A protein surface crowded with carboxylates poses an awkward chemical problem. Its charged groups are well solvated, and a binder that covers them must compensate for the water it displaces. The site studied here, on the tyrosine-protein phosphatase domain of MKP1 from Arabidopsis thaliana, was such a surface: largely helical and rich in acids, with arginines and aromatic residues alongside. The binder was an antibody Fv. All structures and effects on binding described here were predicted by computation, and none was measured.

The target sequence was: ECSKVADHIYVGGDAVAKDKSILKNNGITHILNCVGFICPEYFKSDFCYRSLWLQDSPSEDITSILYDVFDYFEDVREQSGRIFVHCCQGVSRSTSLVIAYLMWREGQSFDDAFQYVKSARGIADPNMGFACQLLQCQKRVHA

The starting design was: VH: QVQLVQSGAEVKKPGSSVKVSCKASGGTSTAYAIHWVRQAPGQGLEWIGRIRPFSGKTNYNQKFKGRATITADKSTSTAYMELSSLRSEDTAVYYCARLEIKEDSLSDYWGQGTLVTVSS VL: QIQLTQSPSSLSASVGDRVTITCSASSSSNSLYWYQQKPGKAPKAWIYYISRLQSGVPSRFSGSGSGTDYTLTISSLQPEDFATYYCQQFYNYLATFGGGTKVEIK

Predicted starting complex, target first:
């Protein structure tokens, strides 16, 4: 399922990433592929791709890339684009990046941002390491 | 109420540098980019570059590469644009601008402009 | 970097005239902004996302276009509309302005 989880930001799994008609029907222009080592760029001529190489592991460091991801989300917004952010199932890696973005962009706590994303996408469930990392950085990200 | 207040007019000689400041008040978020735009007398708008204060990341118009330096001081909510190796063609009004772009809205805030005159 | 070509560079028109300004981009995008500038003043955002009017902009203004070709139209020119209009586009972290179109009273 392709879920709108924030202004201009959509989340899903590989099943949606392979479905051009779902992507087009949602007006997607850009794709952030969190799992470049697993999923290819299925429709290079139709969408602008950027790939990340994130493991769904509590030991994976996501905080080091957040500012680059935020800058990219803002660049897409300035272009009037809609970005589809995906991992394999759209549960942990992709949703963690969007939760972090809401914490930064909207000044939300981790809990409020998580609840917001979960209300739009009920299967959202960052792994424990990602959740801990975001909790630890929430004061710094807000500023 | 976001307001951008720029430093005052300057008269400079060719070959020197100028540094224009832009202080934000009423909305001190470091998330929004600060853009620098200039306008020579009787001419159009020309984008120089931008900075996003939270990350310090900058991007520049290729025309100004190597001459323009944009910085920000988060503690004073102030952005700076420095232009080096000045020529008479750099005579212009320099503006800072903050664009708050959202899916369904835009708010734009502009400084009052700073006239920089380059003459021998 | 993208280039934006505005046309015409200036035009003269009477109150009540229909005015059309064009902006052609060297690269396709879904985003184009229009700014209005009066002499001695900073620019103001006027139209964003191709066709959405900024708050306070009269409904006689409209924007349209897609791909590389965009227009700003004033359906019935009013005295307060005499100004210079600029198109502007963001692409890949950069921004570019068009050369401007000065709308003058005939």
């Amino acid at each position: 399922e392709c879920s709108k989880v924030a202004d201009h930001i959509y989340v899903g799994g590989d099943a949606v990433a392979k479905d051009k008609s779902i992507l087009k029907n949602n007006g997607i222009t850009h794709i952030l592929n969190c799992v470049g080592f697993i999923c290819p760029e299925y429709f290079k001529s139709d969408f602008c791709y950027r790939s990340l190489w994130l493991q769904d592991s509590p030991s994976e460091d996501i905080t080091s890339i957040l500012y680059d991801v935020f800058d990219y989300f803002e660049d897409v917004r300035e272009q009037s684009g809609r970005i589809f952010v995906h991992c394999c199932q759209g549960v942990s890696r992709s949703t963690s990046l969007v939760i972090a973005y809401l914490m930064w962009r909207e000044g939300q706590s981790f809990d409020d941002a998580f609840q917001y994303v979960k209300s739009a996408r009920g299967i959202a469930d960052p792994n424990m390491g990602f959740a801990c990392q975001l909790l630890q950085c929430q004061k710094r990200v807000h500023a | 109420q976001v307001q951008l207040v720029q430093s005052g007019a300057e008269v400079k000689k060719p070959g020197s540098s100028v540094k224009v400041s832009c202080k934000a008040s009423g909305g001190t978020s470091t998330a929004y980019a600060i853009h620098w735009v200039r306008q020579a007398p009787g001419q159009g708008l020309e984008w120089i570059g931008r900075i996003r204060p939270f990350s310090g990341k900058t991007n520049y118009n290729q025309k100004f590469k190597g001459r323009a330096t944009i910085t920000a001081d988060k503690s004073t909510s102030t952005a700076y644009m420095e232009l080096s190796s000045l020529r008479s063609e750099d005579t212009a009004v320099y503006y800072c601008a903050r664009l708050e772009i959202k899916e369904d809205s835009l708010s734009d805030y502009w400084g009052q402009g700073t006239l920089v005159t380059v003459s021998s | 970097q993208i280039q934006l070509t505005q046309s015409p560079s200036s035009l003269s028109a009477s109150v009540g005239d229909r005015v059309t300004i064009t902006c052609s981009a060297s690269s396709s995008s879904n985003s184009l902004y229009w700014y209005q500038q009066k002499p001695g003043k900073a620019p103001k955002a006027w139209i964003y996302y191709i066709s959405r009017l900024q708050s306070g902009v009269p409904s006689r203004f409209s924007g349209s276009g897609s791909g590389t070709d965009y227009t700003l139209t004033i359906s019935s020119l009013q005295p307060e509309d005499f100004a210079t209009y600029y198109c502007q586009q963001f692409y890949n972290y950069l921004a570019t302005f068009g050369g401007g179109t000065k709308v003058e009273i005939k």

Residues are numbered sequentially along each chain, not by an antibody convention. Binder residues are marked heavy or light, and unmarked residues belong to the target. In the starting model, heavy R52, heavy K57, light F90 and light Y93 faced the acidic helix that carries D68, D71, E74, D75 and E78. Heavy F54 lay against Y67, F70 and W104, while heavy A31 and heavy Y32 met W104 and R105, respectively. At each step a script made substitutions in the best design so far, called the parent, and the result was compared with that parent.

The first step, light N92S, was predicted to weaken binding. The asparagine in CDR-L3 had only grazed D75 and Q79, and the serine grazed Q79 alone. Larger changes lay elsewhere: heavy I101 lost its packing against R77 and E78, although heavy R50 gained a salt bridge to D75. The cost may therefore have been indirect. The starting design remained the parent.

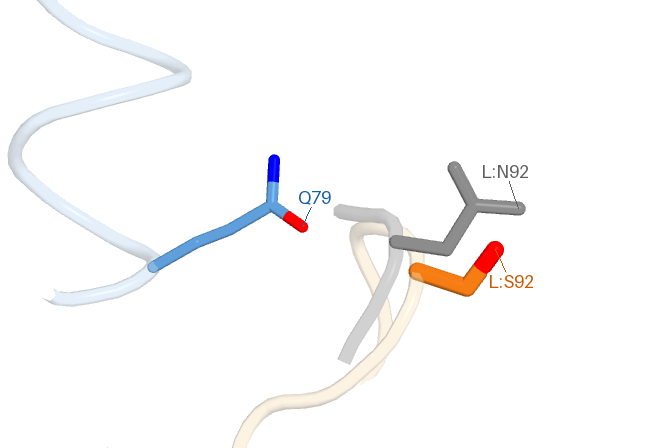
Light N92S near target Q79, with the old binder laid onto the new pose, the old side chain in gray, the new one in orange and the target in blue. Here and below, any dashes link polar atoms that lie close in one sampled model; the text goes by what most predictions agree on, which may be fewer bonds.

With heavy T30M + heavy K57R + light Y93R, predicted affinity increased. In CDR-H2, heavy R57 formed salt bridges with both D68 and D71, where the lysine had paired only with D68. In CDR-L3, light R93 gave up the tyrosine's hydrogen bonds to R50 and D75 for a salt bridge to D75. Heavy M30, in CDR-H1, made no lasting contact. Fuller pairing with the acids was a plausible explanation, but no single substitution could be credited. All three were carried forward.

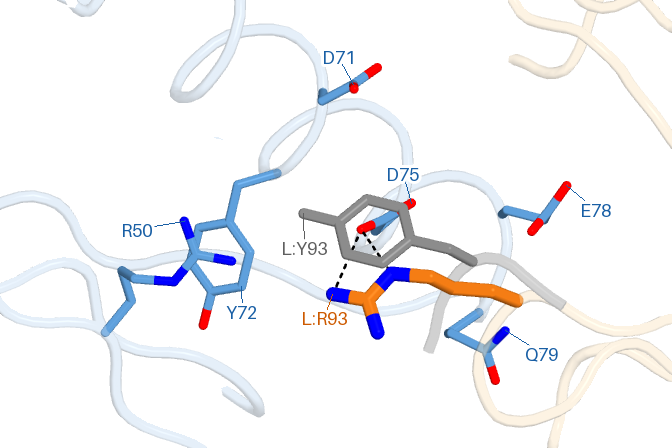
Light Y93R among target R50, D71, Y72, D75, E78 and Q79.

Heavy A31V came out ahead in the prediction and joined the parent. This CDR-H1 position rested against W104 both before and after, and the only other change was the loss of a hydrogen bond from heavy S55 to D71. The branched valine probably covered the tryptophan more fully than a methyl group could, improving an existing hydrophobic contact.

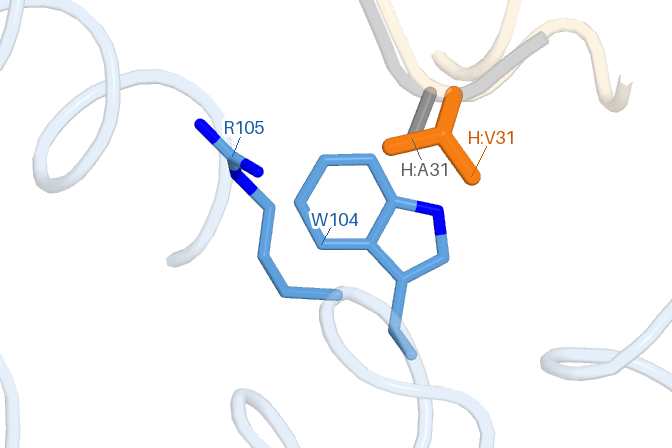
Heavy A31V beside target W104 and R105.

The reversions heavy M30T + heavy R57K left predicted affinity about the same, and the parent was kept. The threonine merely brushed A143, and the lysine this time reached both D68 and D71, as the arginine had. Either basic side chain thus seemed able to serve these aspartates.

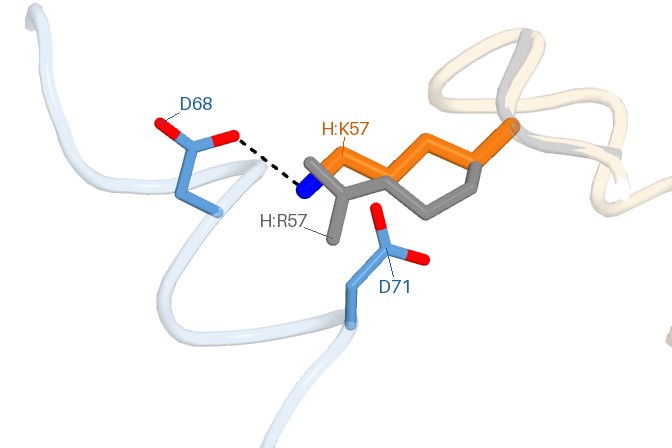
Heavy R57K facing target D68 and D71.

For light F90G, the predicted effect was negative. The CDR-L3 phenylalanine had lain against E78, whereas glycine made no steady contact, and heavy I101 also lost its packing against that glutamate. A glutamate has a nonpolar stem beneath its charge, and uncovering it may have cost more than the new polar contacts elsewhere returned. The substitution was dropped.

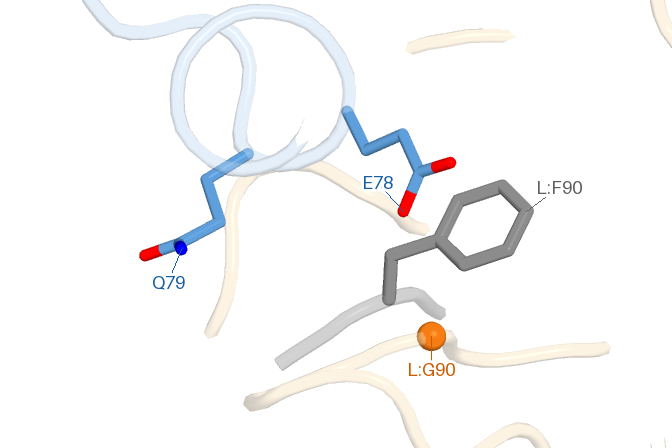
Light F90G beside target E78 and Q79.

Light N30S + light S31R lowered predicted affinity sharply and was not retained. In CDR-L1, light S31 had hydrogen-bonded to the backbone of E78 and rested against Q79; the arginine engaged S80 instead. Light position 30 lost a faint contact with S80, while light Y49 came away from S80 and light F90 from E78. A long side chain may have fitted poorly so near the target backbone, although the two substitutions were not separated.

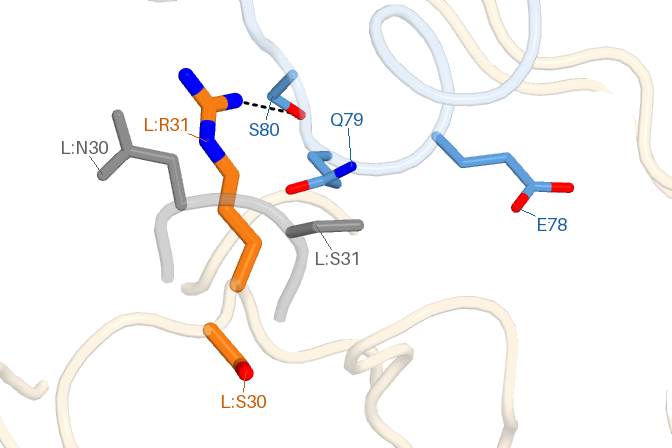
Light S31R and light N30S near target E78, Q79 and S80.

The next step, light R93Y, came out level in the prediction. The arginine had paired with D75 but sat close to the like charge of R50. The tyrosine hydrogen-bonded to R50, lay across D71 and D75, and bonded to D75 through its own backbone. These different ways of meeting a patch of mixed charge appeared to be of similar worth, and the parent kept its arginine.

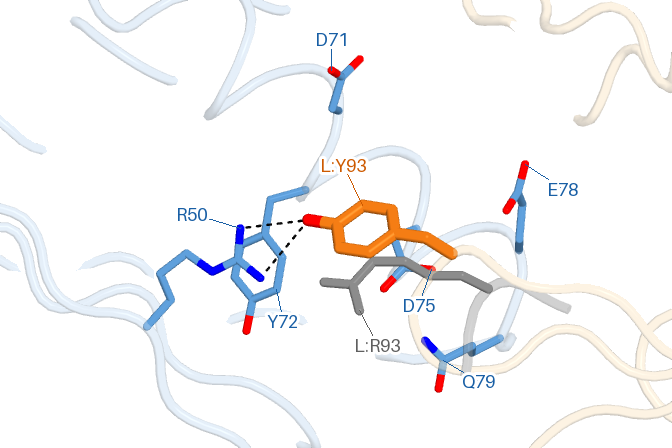
Light R93Y with target R50, D71, D75 and their neighbours.

Light Q54L + light N92S + light R93Y made no appreciable difference to predicted affinity, so the parent stood. Light position 54, in CDR-L2, was out of steady contact with either side chain. The serine lost a backbone hydrogen bond that light N92 had made to Q79, and the tyrosine added Y72 to the partners seen in the preceding step. The earlier penalty for light N92S was not evident, suggesting that it depended on context.

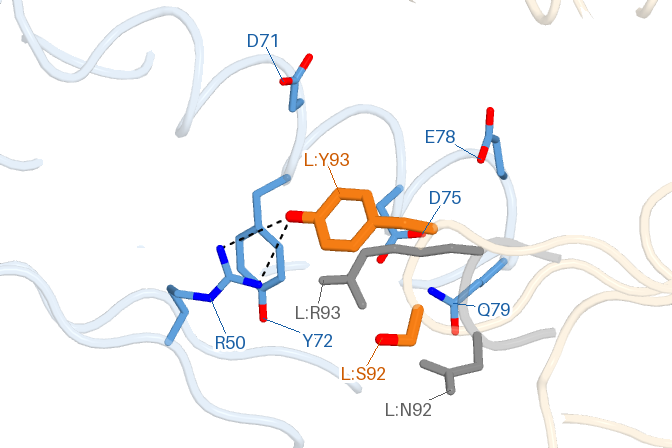
Light R93Y and light N92S near target R50, Y72, D75 and Q79.

Heavy V31A + heavy R57K + light F90L came out behind in the prediction and was set aside. The alanine still touched W104 and the leucine still touched E78, while the lysine paired with D71 but not D68. Smaller nonpolar side chains may have covered their partners less well, consistent with the earlier result for heavy A31V, but the loss could not be apportioned.

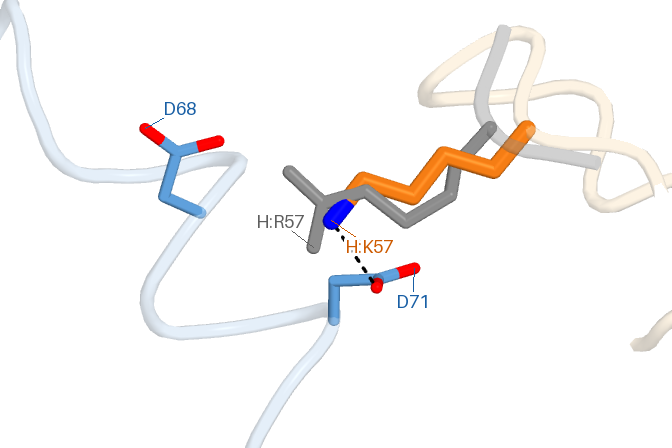
Heavy R57K beside target D68 and D71.

Predicted affinity was far lower with heavy V31S + heavy Y32N + heavy R52N, and the parent was retained. Heavy R52 in CDR-H2 had formed salt bridges with D71, D75 and E78; the shorter, neutral asparagine offered only hydrogen bonds to E74 and E78. Heavy S31 left W104 for a backbone hydrogen bond to R105, and heavy N32 lay against R77 rather than R105. Losing a cation among so many acids was a likely contributor, but the binder also adopted a different pose, which obscured individual effects.

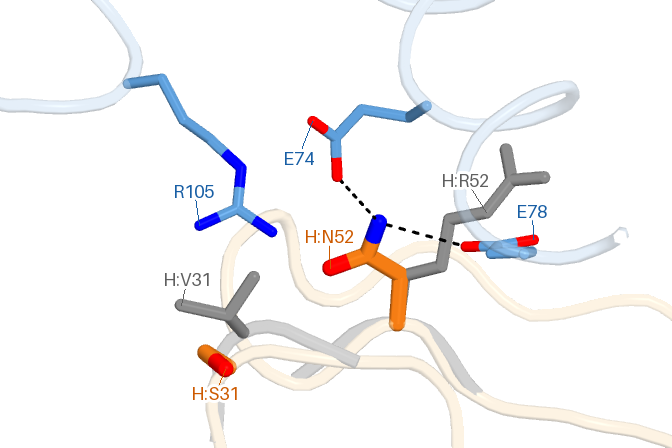
Heavy R52N and heavy V31S with target E74, E78 and R105, the old binder laid onto the new pose.

Heavy R57K + heavy K102R + light R93Y was predicted to weaken binding and was not adopted. In CDR-H3, heavy K102 had only skimmed D7 and R77. The arginine found a salt bridge with E106, but in doing so approached the positive charge of R105. Meanwhile heavy K57 paired with D75 in place of D68 and D71, and light Y93 simply rested on D75. The new ion pair apparently did not offset the accompanying changes.

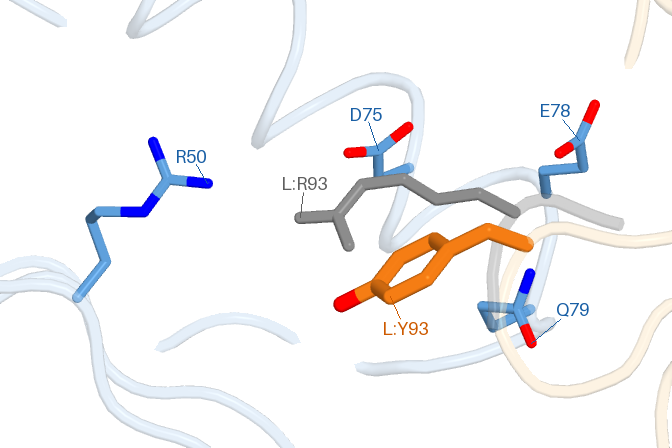
Light R93Y near target R50, D75, E78 and Q79.

The predicted effect of light R93D was strongly negative. A salt bridge to D75 gave way to a carboxylate placed beside that same aspartate, and heavy R52 lost its salt bridge and hydrogen bond to D71. Since neutral tyrosine had been tolerated here, repulsion from the acidic helix explained the result better than the loss of positive charge alone. The parent was unchanged.

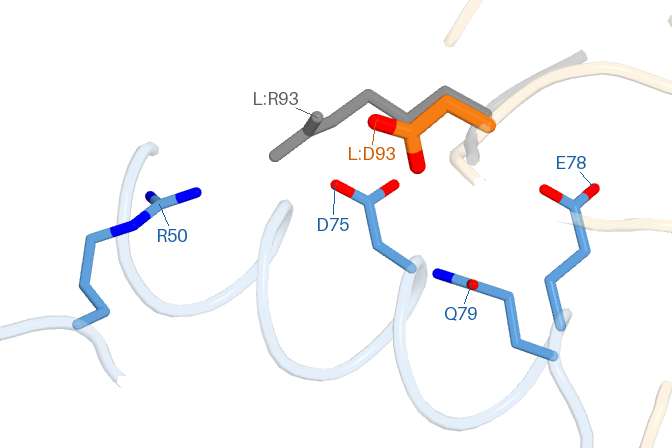
Light R93D near target R50, D75, E78 and Q79.

Heavy V31L + heavy F54L came out far behind in the prediction and was discarded. Heavy L31 touched both W104 and R105. Heavy L54, in CDR-H2, kept Y67 and W104 but no longer reached F70 or D71, and heavy R52 again lost its salt bridge to D71. A flat ring may suit this aromatic patch better than a branched chain, although crowding by the larger heavy L31 could not be excluded.

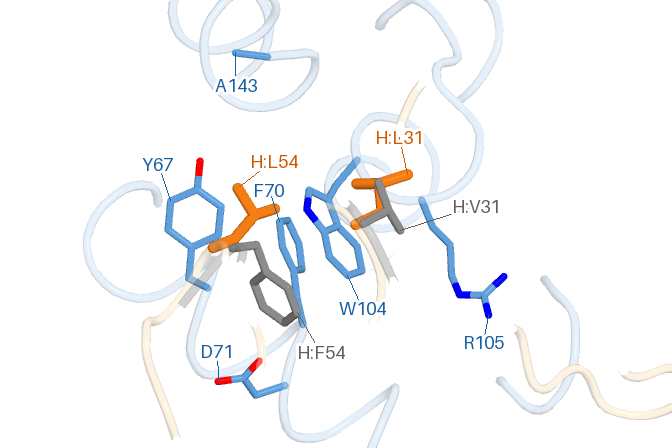
Heavy F54L and heavy V31L with target Y67, F70, D71, W104 and R105.

With heavy I101Y + light F90R, predicted affinity decreased, and neither substitution was kept. The CDR-H3 tyrosine reproduced the isoleucine's contacts, lying against R77 and E78 and bonding through its backbone to R77 and R105. Light R90, however, lost the phenylalanine's contact with E78 and formed no salt bridge in its place. That loss was the more visible candidate for the decline, and it showed that a cation introduced near an acid need not pair with it.

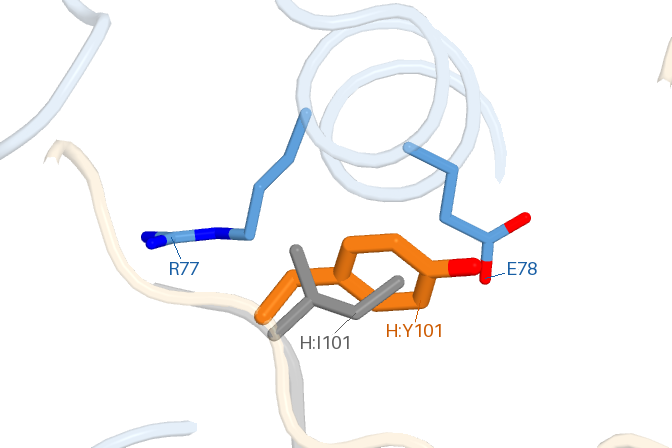
Heavy I101Y beside target R77 and E78.

Heavy V31S + light R93Y had a negative predicted effect and left the parent in place. The serine still touched W104 and added hydrogen bonds to R105, while the tyrosine bonded to R50 and rested on D75. Because light R93Y alone had been neutral, the comparison pointed to heavy V31S. Hydrogen bonds, which must compete with water, seemed a poor exchange for valine's nonpolar surface.

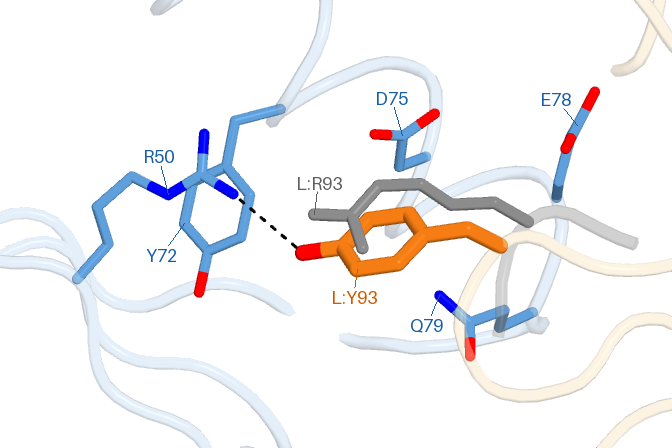
Light R93Y with target R50, Y72, D75, E78 and Q79.

Heavy R57K + light R93Y was predicted to strengthen binding slightly, and this design became the parent. The lysine kept the salt bridges to D68 and D71. The tyrosine spread over D71, Y72 and D75 and replaced the like-charge approach to R50 with a hydrogen bond, although heavy R52 lost its pairing with D75. The small margin fitted the earlier signs that these alternatives were nearly equivalent. The same pair had fallen behind when accompanied by heavy K102R, which now implicated that substitution.

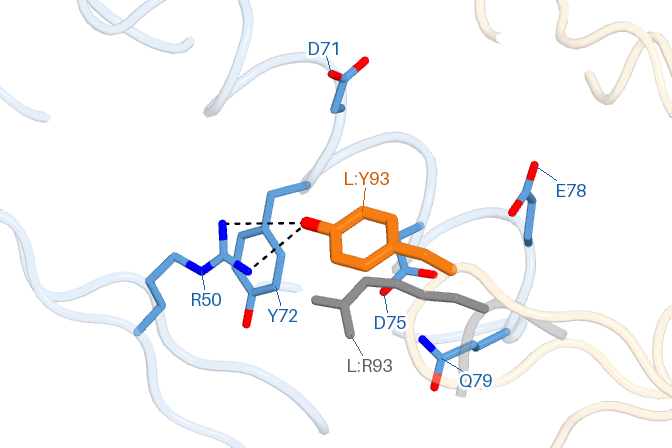
Light R93Y among target R50, D71, Y72, D75, E78 and Q79.

Heavy E103N left predicted affinity essentially unchanged and was not taken up. The CDR-H3 glutamate had formed a salt bridge with K4 and a backbone hydrogen bond with D7, but its charge also lay close to that aspartate. The asparagine made only glancing contact with D7. Attraction and repulsion were removed together and may have roughly cancelled.

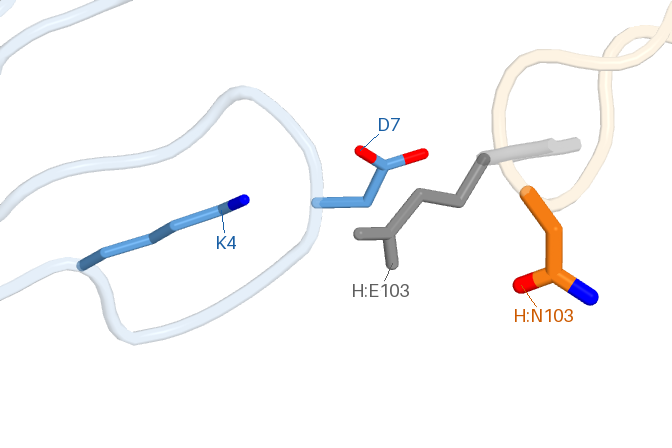
Heavy E103N beside target K4 and D7.

For heavy K57Y, predicted affinity was much lower, and the lysine stayed. It had bridged D68 and D71, which a bulky, uncharged tyrosine could not do through ion pairs. The variant could not be placed reliably on the target, however, so this explanation rested on chemistry and on the parent's contacts alone.

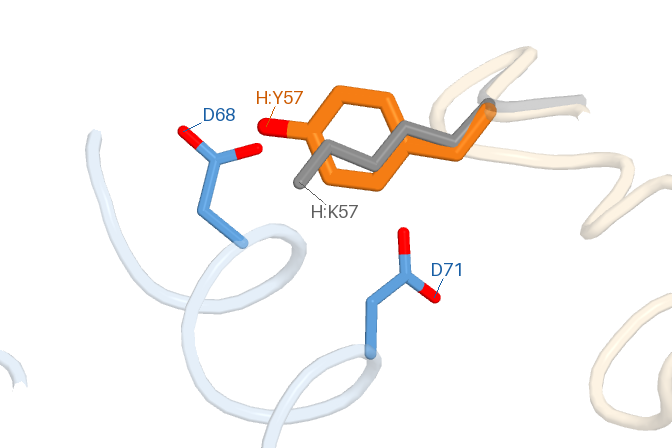
Heavy K57Y near target D68 and D71, with the old binder laid onto the new pose.

Light S31T + light F90S came out behind in the prediction and was not carried forward. The threonine preserved the contact with Q79, but light S90 only skirted D75, E78 and Q79 where the ring had covered E78. Heavy E103 also lost its salt bridge to K4. The threonine's share was unknown, but the result agreed with every other step that had replaced light F90.

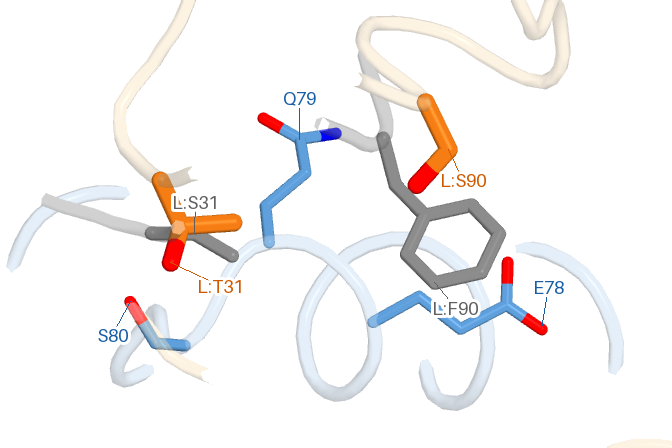
Light S31T and light F90S near target E78, Q79 and S80.

The best design overall was the parent produced by heavy R57K + light R93Y. Since those substitutions restored the original residues, it differed from the start only by heavy T30M + heavy A31V, yet its predicted affinity was far higher and its interface was modelled with confidence. Of the two substitutions, only heavy A31V had shown a benefit in isolation, and the contacts offered no role for the methionine.

Its sequence was: VH: QVQLVQSGAEVKKPGSSVKVSCKASGGTSMVYAIHWVRQAPGQGLEWIGRIRPFSGKTNYNQKFKGRATITADKSTSTAYMELSSLRSEDTAVYYCARLEIKEDSLSDYWGQGTLVTVSS VL: QIQLTQSPSSLSASVGDRVTITCSASSSSNSLYWYQQKPGKAPKAWIYYISRLQSGVPSRFSGSGSGTDYTLTISSLQPEDFATYYCQQFYNYLATFGGGTKVEIK

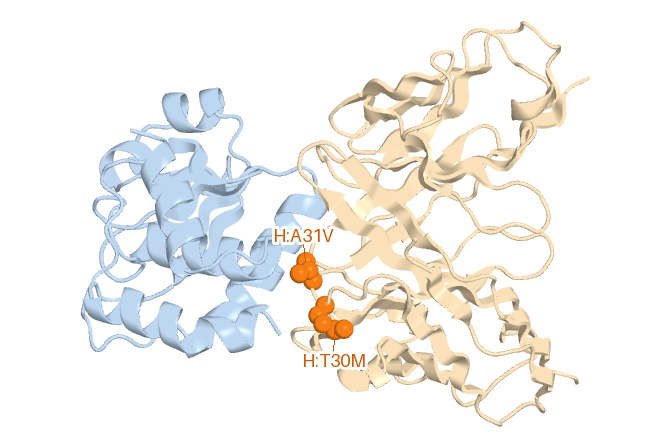
The whole final complex, with the target in pale blue, the binder in pale orange and the side chains that differ from the start as orange spheres.

Taken together, the predictions favored a binder that met the acidic helix with well-placed cations and covered the adjoining surface with nonpolar side chains. Heavy R52 paired with D71 and E78, and heavy position 57 served D68 and D71 with either lysine or arginine. Against W104, valine at heavy position 31 was preferred to alanine or serine. The best designs kept phenylalanine at heavy position 54, against Y67 and W104, and at light position 90, where it covered E78 together with heavy I101. They also kept a small serine at light position 31, beside Q79. The evidence for heavy R52, heavy F54 and light S31 came only from combined substitutions. Light position 93 accepted tyrosine or arginine beside D75, and heavy position 103 accepted glutamate or asparagine.

The predictions disfavored an acid at light position 93, tyrosine in place of the cation at heavy position 57, arginine at heavy position 102 near R105, and every design that gave up the ring of light F90. Even on this acidic site, they favored positive charge only where it reached a carboxylate without displacing close packing.